Tuning a nanobody against an archaeal 30 kDa subunit protein

The nanobody covered a surface made of the target's N-terminal stretch, two helices and neighbouring loops, where charged and hydrophobic side chains lay among exposed backbone groups. The target was an NADH:ubiquinone oxidoreductase 30 kDa subunit domain-containing protein from Euryarchaeota. Every structure and binding effect described here was computed, and none was measured.

Target sequence: MTNASPLAAEDVMKAMEGLGSVDRARTNRLRVIVSPERVREAILRAQGSLGCDHVIQIGIVDNGRVFELHYHLTGPHRTVVTIKTELPRDDARIASSHDLLPPAGIYERQIHDLFGIVFEGHPNLQRLILTEDWPEDEYPLRKDWTMRPDRRYGGSTPEGT

Starting nanobody: QVQLQESGGGLVQPGGSLRLSCAASGRTFSILNASWFRQAPGKEREFVAVALVDLGRTFYADSVQGRFTVSRDDAKNTVYLQMNSLKPEDTAVYYCAILRFESPTSAELYWGQGTQVTVSS

Structure prediction before any mutation:
Amino acid sequence: MTNASPLAAEDVMKAMEGLGSVDRARTNRLRVIVSPERVREAILRAQGSLGCDHVIQIGIVDNGRVFELHYHLTGPHRTVVTIKTELPRDDARIASSHDLLPPAGIYERQIHDLFGIVFEGHPNLQRLILTEDWPEDEYPLRKDWTMRPDRRYGGSTPEGT
Amino acid sequence: QVQLQESGGGLVQPGGSLRLSCAASGRTFSILNASWFRQAPGKEREFVAVALVDLGRTFYADSVQGRFTVSRDDAKNTVYLQMNSLKPEDTAVYYCAILRFESPTSAELYWGQGTQVTVSS
């Protein structure tokens, strides 16, 4: 006997009332669209009301105008609840969720390295993926990034010291 | 503050039944989101069951589906785990956990101290 029916859109709409809009992408995937300042609230409601106890991934899409942030959560119901928000590319910052979803802190460091999004309140937003000598103002997964021929990009150069 | 006390564990033969209780006390009267986890020696803690208070829905790990039932008694502020058709693989310390919201942007997770269930022939 199984009771593992996916969450209904109505369940998610009830849990997210007043925060944003909900749509269904697939049978087991629901998306909650909120403003950046409501993301932490939405995550907590997903945890408490919907039983989402695990973050699968924080996905970033650079569409040339904004960064889309996708917090993919799931739980025993096996429904993926995605909390989606958008940030301006020029001043991309959002409150950290490291304390709500402990694996999120590592994902936030990776995203900061690769896209330059600032996670406010993160206790250790230091390089994780890129080497220490990678240029500070270059984020290799931004849509408009190009390698500059006069710069060194990661990796080791044998030191003649 | 929420204080949790599990009870109802013990030694039982394969095929037997036990009913675990988790009594919640403290500032929050109602149980919001109540879960059961278990940990066998040398293994990681694993999910067993959850009752979602707001939705009135329950979910179970595949390994216990159809054998275990989570329920609530709001008058006693208590969550139960009825365990039927017990197997030696169910031997573990069972923990209840309750999530309580402190504000719209903060929450606290409370754990009980655990109760031992041993299924042995």
């Amino acid at each position: 006997m199984t009771n593992a029916s996916p969450l209904a859109a109505e369940d998610v709409m009830k849990a997210m009332e007043g925060l944003g809009s909900v749509d269904r992408a697939r049978t087991n995937r629901l998306r909650v669209i909120v403003s950046p300042e409501r993301v932490r609230e939405a995550i907590l409601r997903a945890q408490g009301s919907l039983g989402c106890d695990h973050v699968i991934q924080i996905g970033i899409v650079d569409n040339g105008r904004v960064f889309e942030l996708h917090y993919h959560l799931t739980g025993p119901h096996r429904t993926v609840v995605t909390i989606k928000t958008e940030l301006p590319r020029d001043d991309a910052r959002i409150a950290s969720s490291h304390d709500l979803l402990p694996p999120a802190g590592i994902y936030e460091r990776q995203i900061h390295d690769l896209f330059g999004i600032v996670f406010e309140g993160h206790p250790n937003l230091q390089r994780l993926i890129l080497t220490e000598d990678w240029p500070e103002d270059e984020y290799p997964l931004r849509k408009d990034w190009t390698m500059r021929p006069d710069r060194r990009y990661g990796g080791s150069t044998p030191e003649g010291t | 503050q929420v204080q949790l006390q599990e009870s109802g564990g013990g030694l039982v033969q394969p095929g037997g039944s036990l009913r675990l209780s988790c009594a919640a006390s403290g500032r929050t009267f109602s149980i919001l989101n109540a879960s059961w986890f278990r940990q066998a020696p040398g293994k990681e803690r694993e999910f067993v069951a959850v009752a979602l208070v707001d939705l009135g829905r329950t979910f179970y790990a595949d390994s216990v589906q159809g054998r275990f039932t989570v329920s609530r008694d709001d008058a006693k502020n208590t969550v139960y785990l009825q365990m039927n058709s017990l197997k030696p693989e169910d031997t573990a310390v069972y923990y209840c956990a309750i999530l309580r919201f402190e504000s719209p942007t903060s929450a606290e997770l409370y754990w009980g101290q655990g109760t031992q269930v041993t299924v042995s022939s």

Residues are numbered sequentially along each chain, without an antibody numbering scheme. All swaps were made in the nanobody, and each candidate was built from and compared with the incumbent, the best design so far. Swaps came in pairs, so their individual effects could only be inferred.

The first candidate, D54L/F59N, made the modelled interaction much weaker. In CDR2, D54 had hydrogen-bonded to target S49 and, through its backbone, to target K14, while F59 lay against target P76 and H77. Leucine has no polar side chain and asparagine lacks a broad aromatic face, so either loss could explain why the candidate could not be placed reliably.

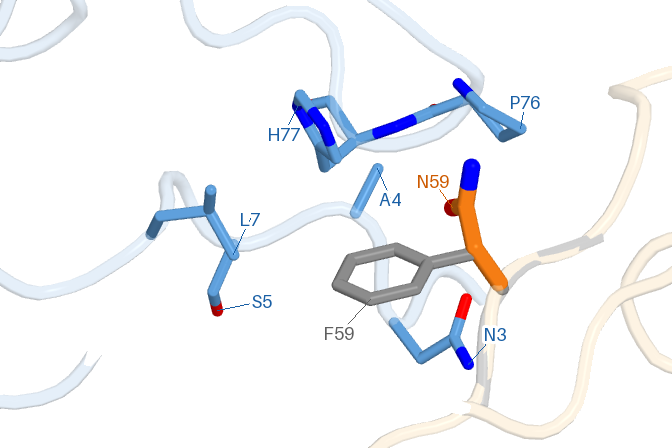
F59N overlaid on the earlier pose near target L7, P76 and H77, with the old side chain gray, the new one orange and target residues blue. Dashes in these pictures mark polar contacts in a single prediction; only those that persist from model to model count as bonds in the text.

With R57F/P104H, the modelled interaction also weakened sharply, and the binding position became uncertain. R57 in CDR2 had formed a salt bridge with target D11 and hydrogen bonds to the target backbone at S5 and P6, none of which a phenyl ring can supply. The CDR3 swap also removed a proline that had rested on target E41.

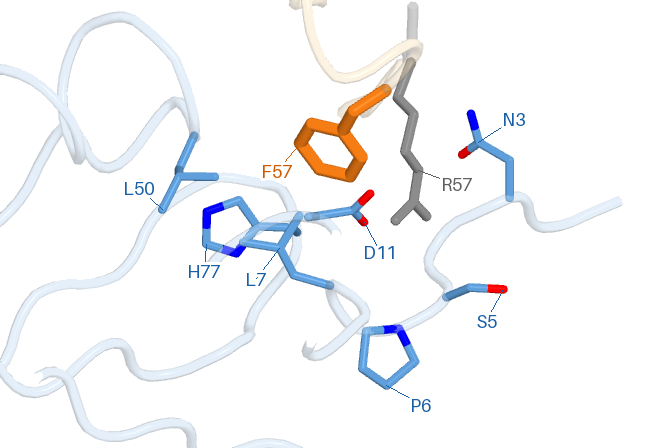
R57F overlaid on the earlier pose near target S5, P6 and D11.

A34T/R57L gave a much weaker modelled interaction, with no dependable placement. A34 in CDR1 had no steady target contact, so suspicion fell on the loss of arginine's charge and hydrogen bond donors, although an indirect effect of threonine remained possible.

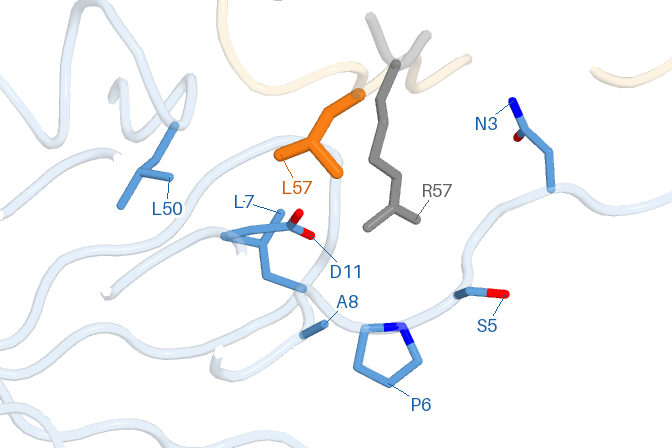
R57L overlaid on the earlier pose near target S5, P6 and D11.

Next came L55F/A107I, and the modelled interaction was far weaker. L55 in CDR2 had leaned on target D11, and A107 in CDR3 had only grazed target L44. Both replacements were bulkier and may have crowded the interface, but no trustworthy complex emerged to show it. The starting design remained the incumbent.

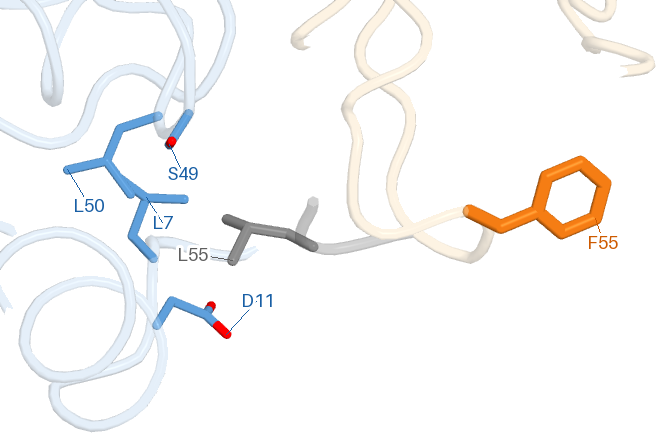
L55F overlaid on the earlier pose near target L7, D11 and L50.

The CDR3 pair L99K/F101R strengthened the modelled interaction. L99 had rested against target Q47, whereas lysine only brushed Q47 and G48. F101 had covered target L44, whereas arginine brought a positive charge close to target R45. The nanobody's R57 also lost its hydrogen bond to the target's S5 backbone. These contacts did not explain the gain, but both swaps were carried forward.

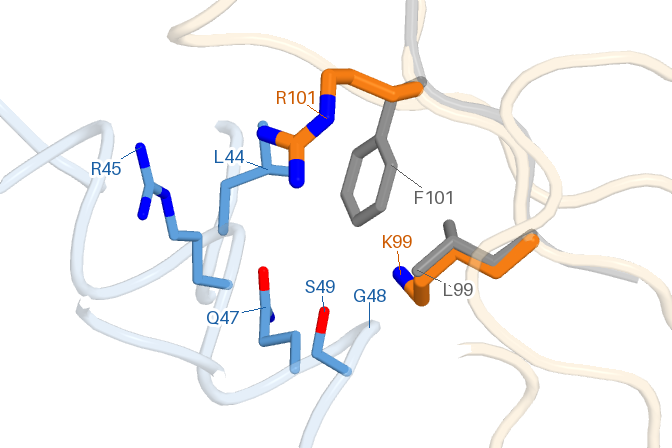
F101R and L99K beside target L44, R45, Q47 and G48.

L55I/P104W made the modelled interaction stronger again. Isoleucine kept leucine's contact with target D11 and added target L50, suggesting that its branched shape suited this partly hydrophobic spot. Tryptophan settled against target E41 and L44, which proline had only skimmed in the incumbent. Either could have helped, and this candidate became the incumbent.

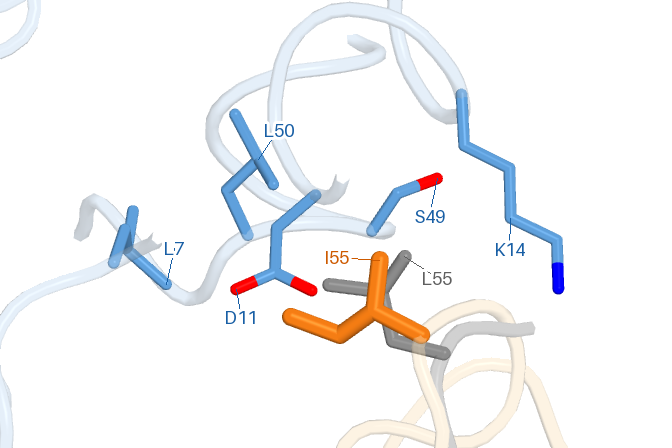
L55I beside target D11, S49 and L50.

Under I55R/T105I, the modelled interaction became much weaker and the complex could not be located with confidence. I55 had sat against target D11 and L50. Arginine might have paired with that aspartate, but it was a long, charged substitute for a compact hydrophobic contact. T105 in CDR3, which had lightly touched target L44, lost its hydroxyl at the same time.

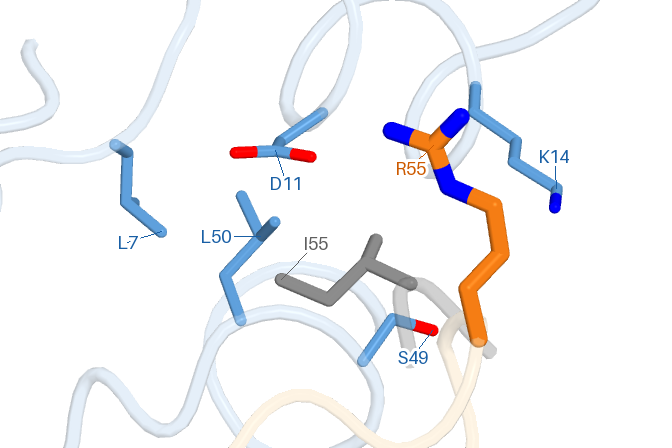
I55R overlaid on the earlier pose near target D11, K14 and L50.

L52N/R57H weakened the modelled interaction greatly, leaving no reliable arrangement. L52 in CDR2 had nestled against target L50 and G51, a setting less suited to a polar amide. Histidine, shorter than arginine and mostly neutral, was unlikely to preserve R57's salt bridge to target D11 and its bonds to the nearby target backbone.

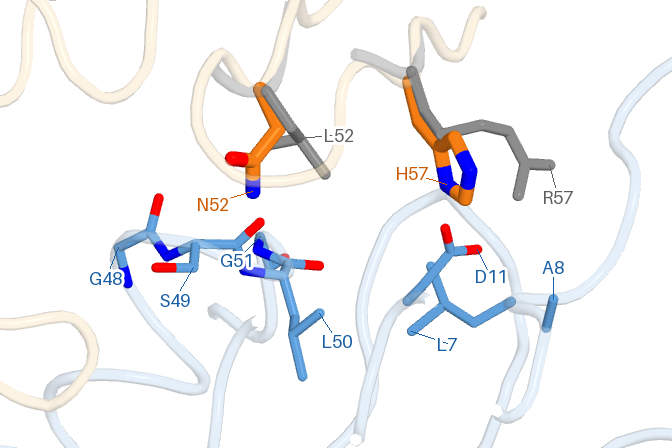
R57H and L52N overlaid on the earlier pose near target D11, L50 and G51.

For N33A/A107P, the modelled interaction was weaker. N33 in CDR1 had hydrogen-bonded to the target backbone at Q47 and G48, while alanine merely grazed G48. Proline at 107 kept faint contacts with target D99 and L100 but lost the one with L44. The missing hydrogen bonds were the likelier cost, though proline may also have constrained CDR3.

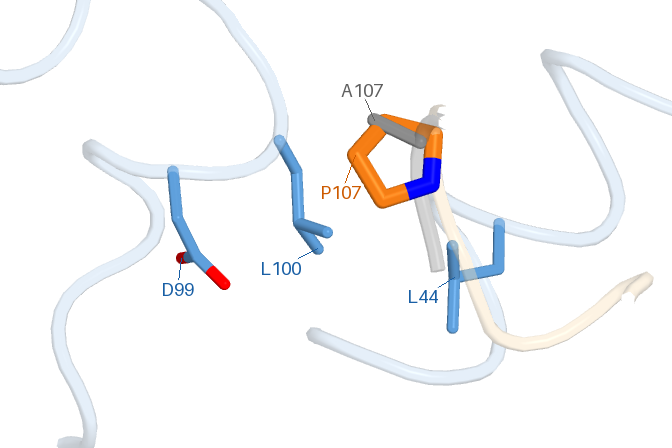
A107P beside target L44, D99 and L100.

I55P/S106N left the modelled interaction far weaker, without a credible placement. Proline removed the side chain that had lain against target D11 and L50, and may have distorted CDR2. S106 in CDR3 had only skimmed target L44, so less direct contact was at stake there. The incumbent was unchanged.

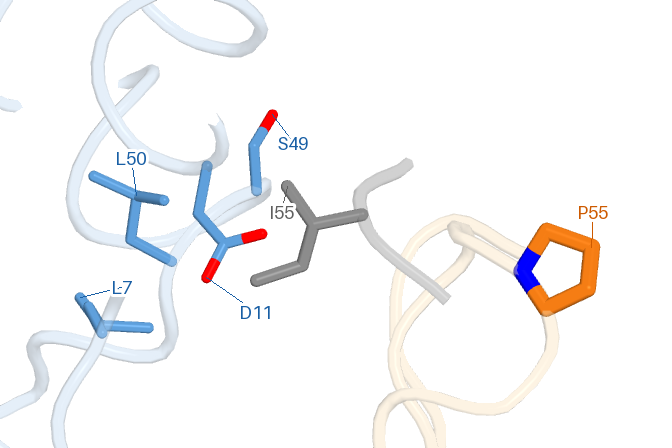
I55P overlaid on the earlier pose near target D11 and L50.

A34M/W104P, which restored the original proline, produced a stronger modelled interaction. Like alanine, M34 made no steady target contact. P104 kept tryptophan's contact with target E41 but gave up L44. Meanwhile, the nanobody's T105 came to rest on target R40 and E41 and its A107 on target L44, although its N33 lost the bond to the target's Q47 backbone. CDR3 appeared to have reseated, whether through proline or an indirect effect of methionine. Both swaps entered the incumbent.

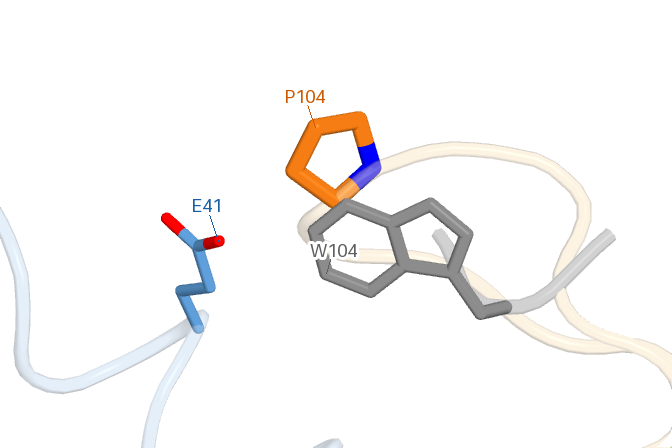
W104P beside target E41, with the old binder overlaid on the new pose.

With P104W/S106L, the modelled interaction weakened. Tryptophan now only brushed target L44 and L100, replacing proline's contact with target E41. Leucine reached target Q47, where serine had grazed L44, and the nanobody's V50 met target P76. However, its T105 left target R40 and E41, and its R57 lost the bond to the target's S5 backbone. Tryptophan had been part of an earlier gain, so its fit probably depended on the surrounding residues.

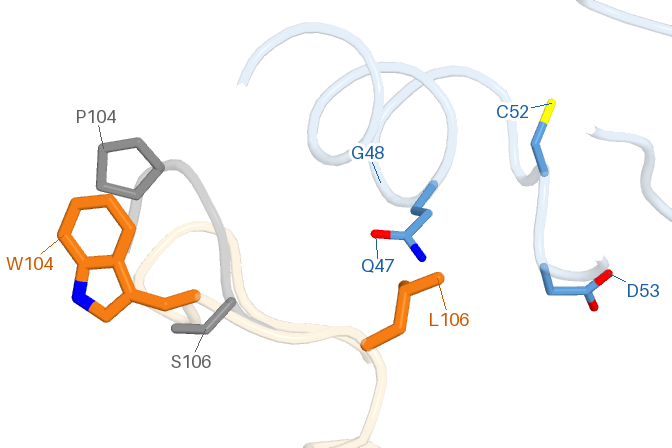
P104W and S106L with target Q47, G48, C52 and D53, the old binder overlaid on the new pose.

N33Y/A107V resulted in a much weaker modelled interaction and an uncertain placement. N33 had hydrogen-bonded to the target's G48 backbone, and A107 had fitted against target L44. Tyrosine was probably too long to reproduce that bond, and valine may have been too broad for alanine's place.

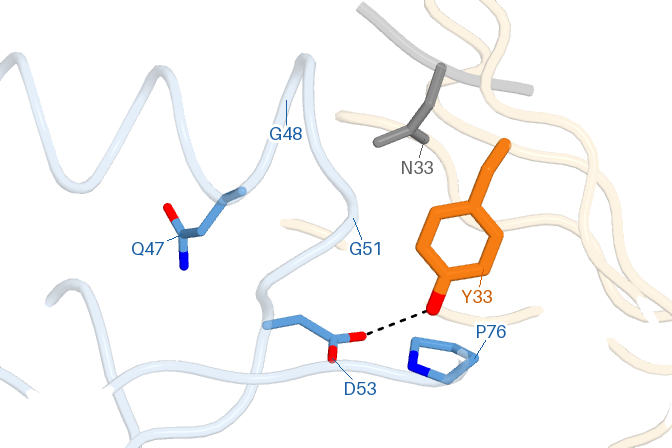
N33Y beside target Q47, G48 and G51.

After L52S/P104L, the modelled interaction was far weaker. Serine touched target S49 and hydrogen-bonded to its backbone, but gave up leucine's contacts with target L50 and G51. L104 still met target E41. The nanobody's I55 shifted from target D11 toward K14, A15 and S49, while its D54 lost packing against target S49 and its A107 left target L44. A new hydrogen bond apparently could not offset this rearrangement.

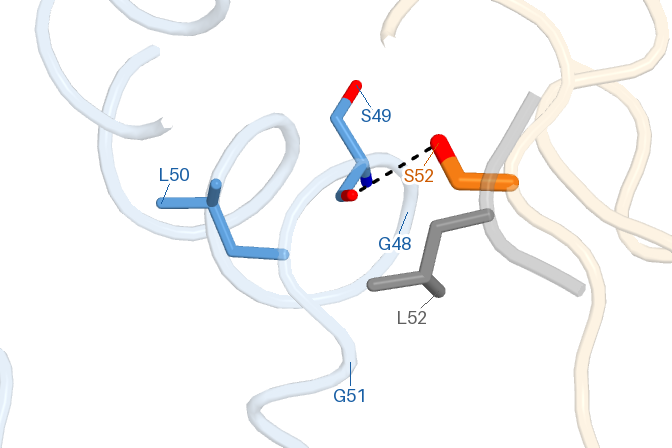
L52S beside target S49, L50 and G51.

L32R/T105S made the modelled interaction much weaker, and no convincing complex formed. L32 in CDR1 had lain against target G48, and T105 against target R40 and E41. Arginine put a charge where a hydrophobic side chain had fitted, while serine lacked threonine's methyl group. Either could have loosened the fit.

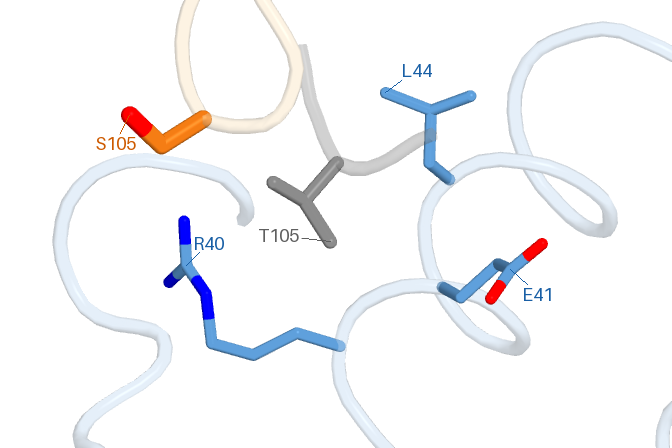
T105S overlaid on the earlier pose near target R40, E41 and L44.

The best design overall carried A34M/L55I/L99K/F101R. Its modelled interaction was much stronger than that of the starting nanobody, and its interface was predicted with confidence.

Final nanobody: QVQLQESGGGLVQPGGSLRLSCAASGRTFSILNMSWFRQAPGKEREFVAVALVDIGRTFYADSVQGRFTVSRDDAKNTVYLQMNSLKPEDTAVYYCAIKRRESPTSAELYWGQGTQVTVSS

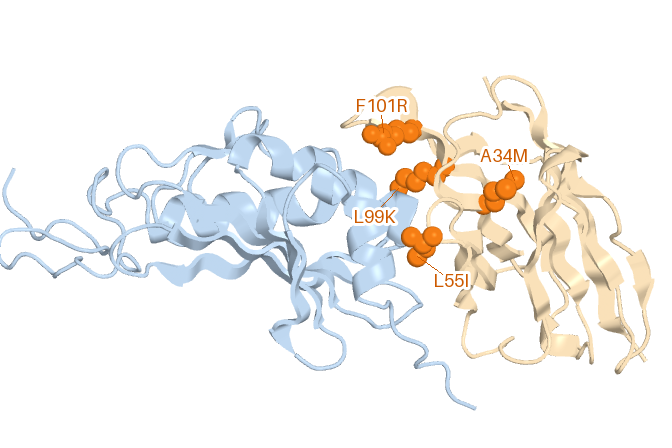
The whole final complex, with the target pale blue, the binder pale orange and side chains that differ from the start as orange spheres.

On this target, the predictions favored a CDR2 combining polar anchors with hydrophobic packing: R57 for target D11 and the S5 backbone, D54 for target K14 and S49, L52 and I55 around target L50, and aromatic F59 against target L7 and H77. In CDR1, they favored L32 and a small hydrogen-bonding N33 at target G48. In CDR3, they favored compact P104, T105 and A107 along target R40, E41 and L44, and accepted R101 on target L44 despite the nearby like charge. Framework residues F47, D62 and Q65 met target P76, R78 and N3, respectively, but were never varied.

The predictions disfavored candidates that replaced the nanobody's R57 or N33, made position 52 polar, put an aromatic, charged or proline residue at 55, or enlarged A107. Because every swap had a partner, these patterns were firmest where several replacements pointed the same way.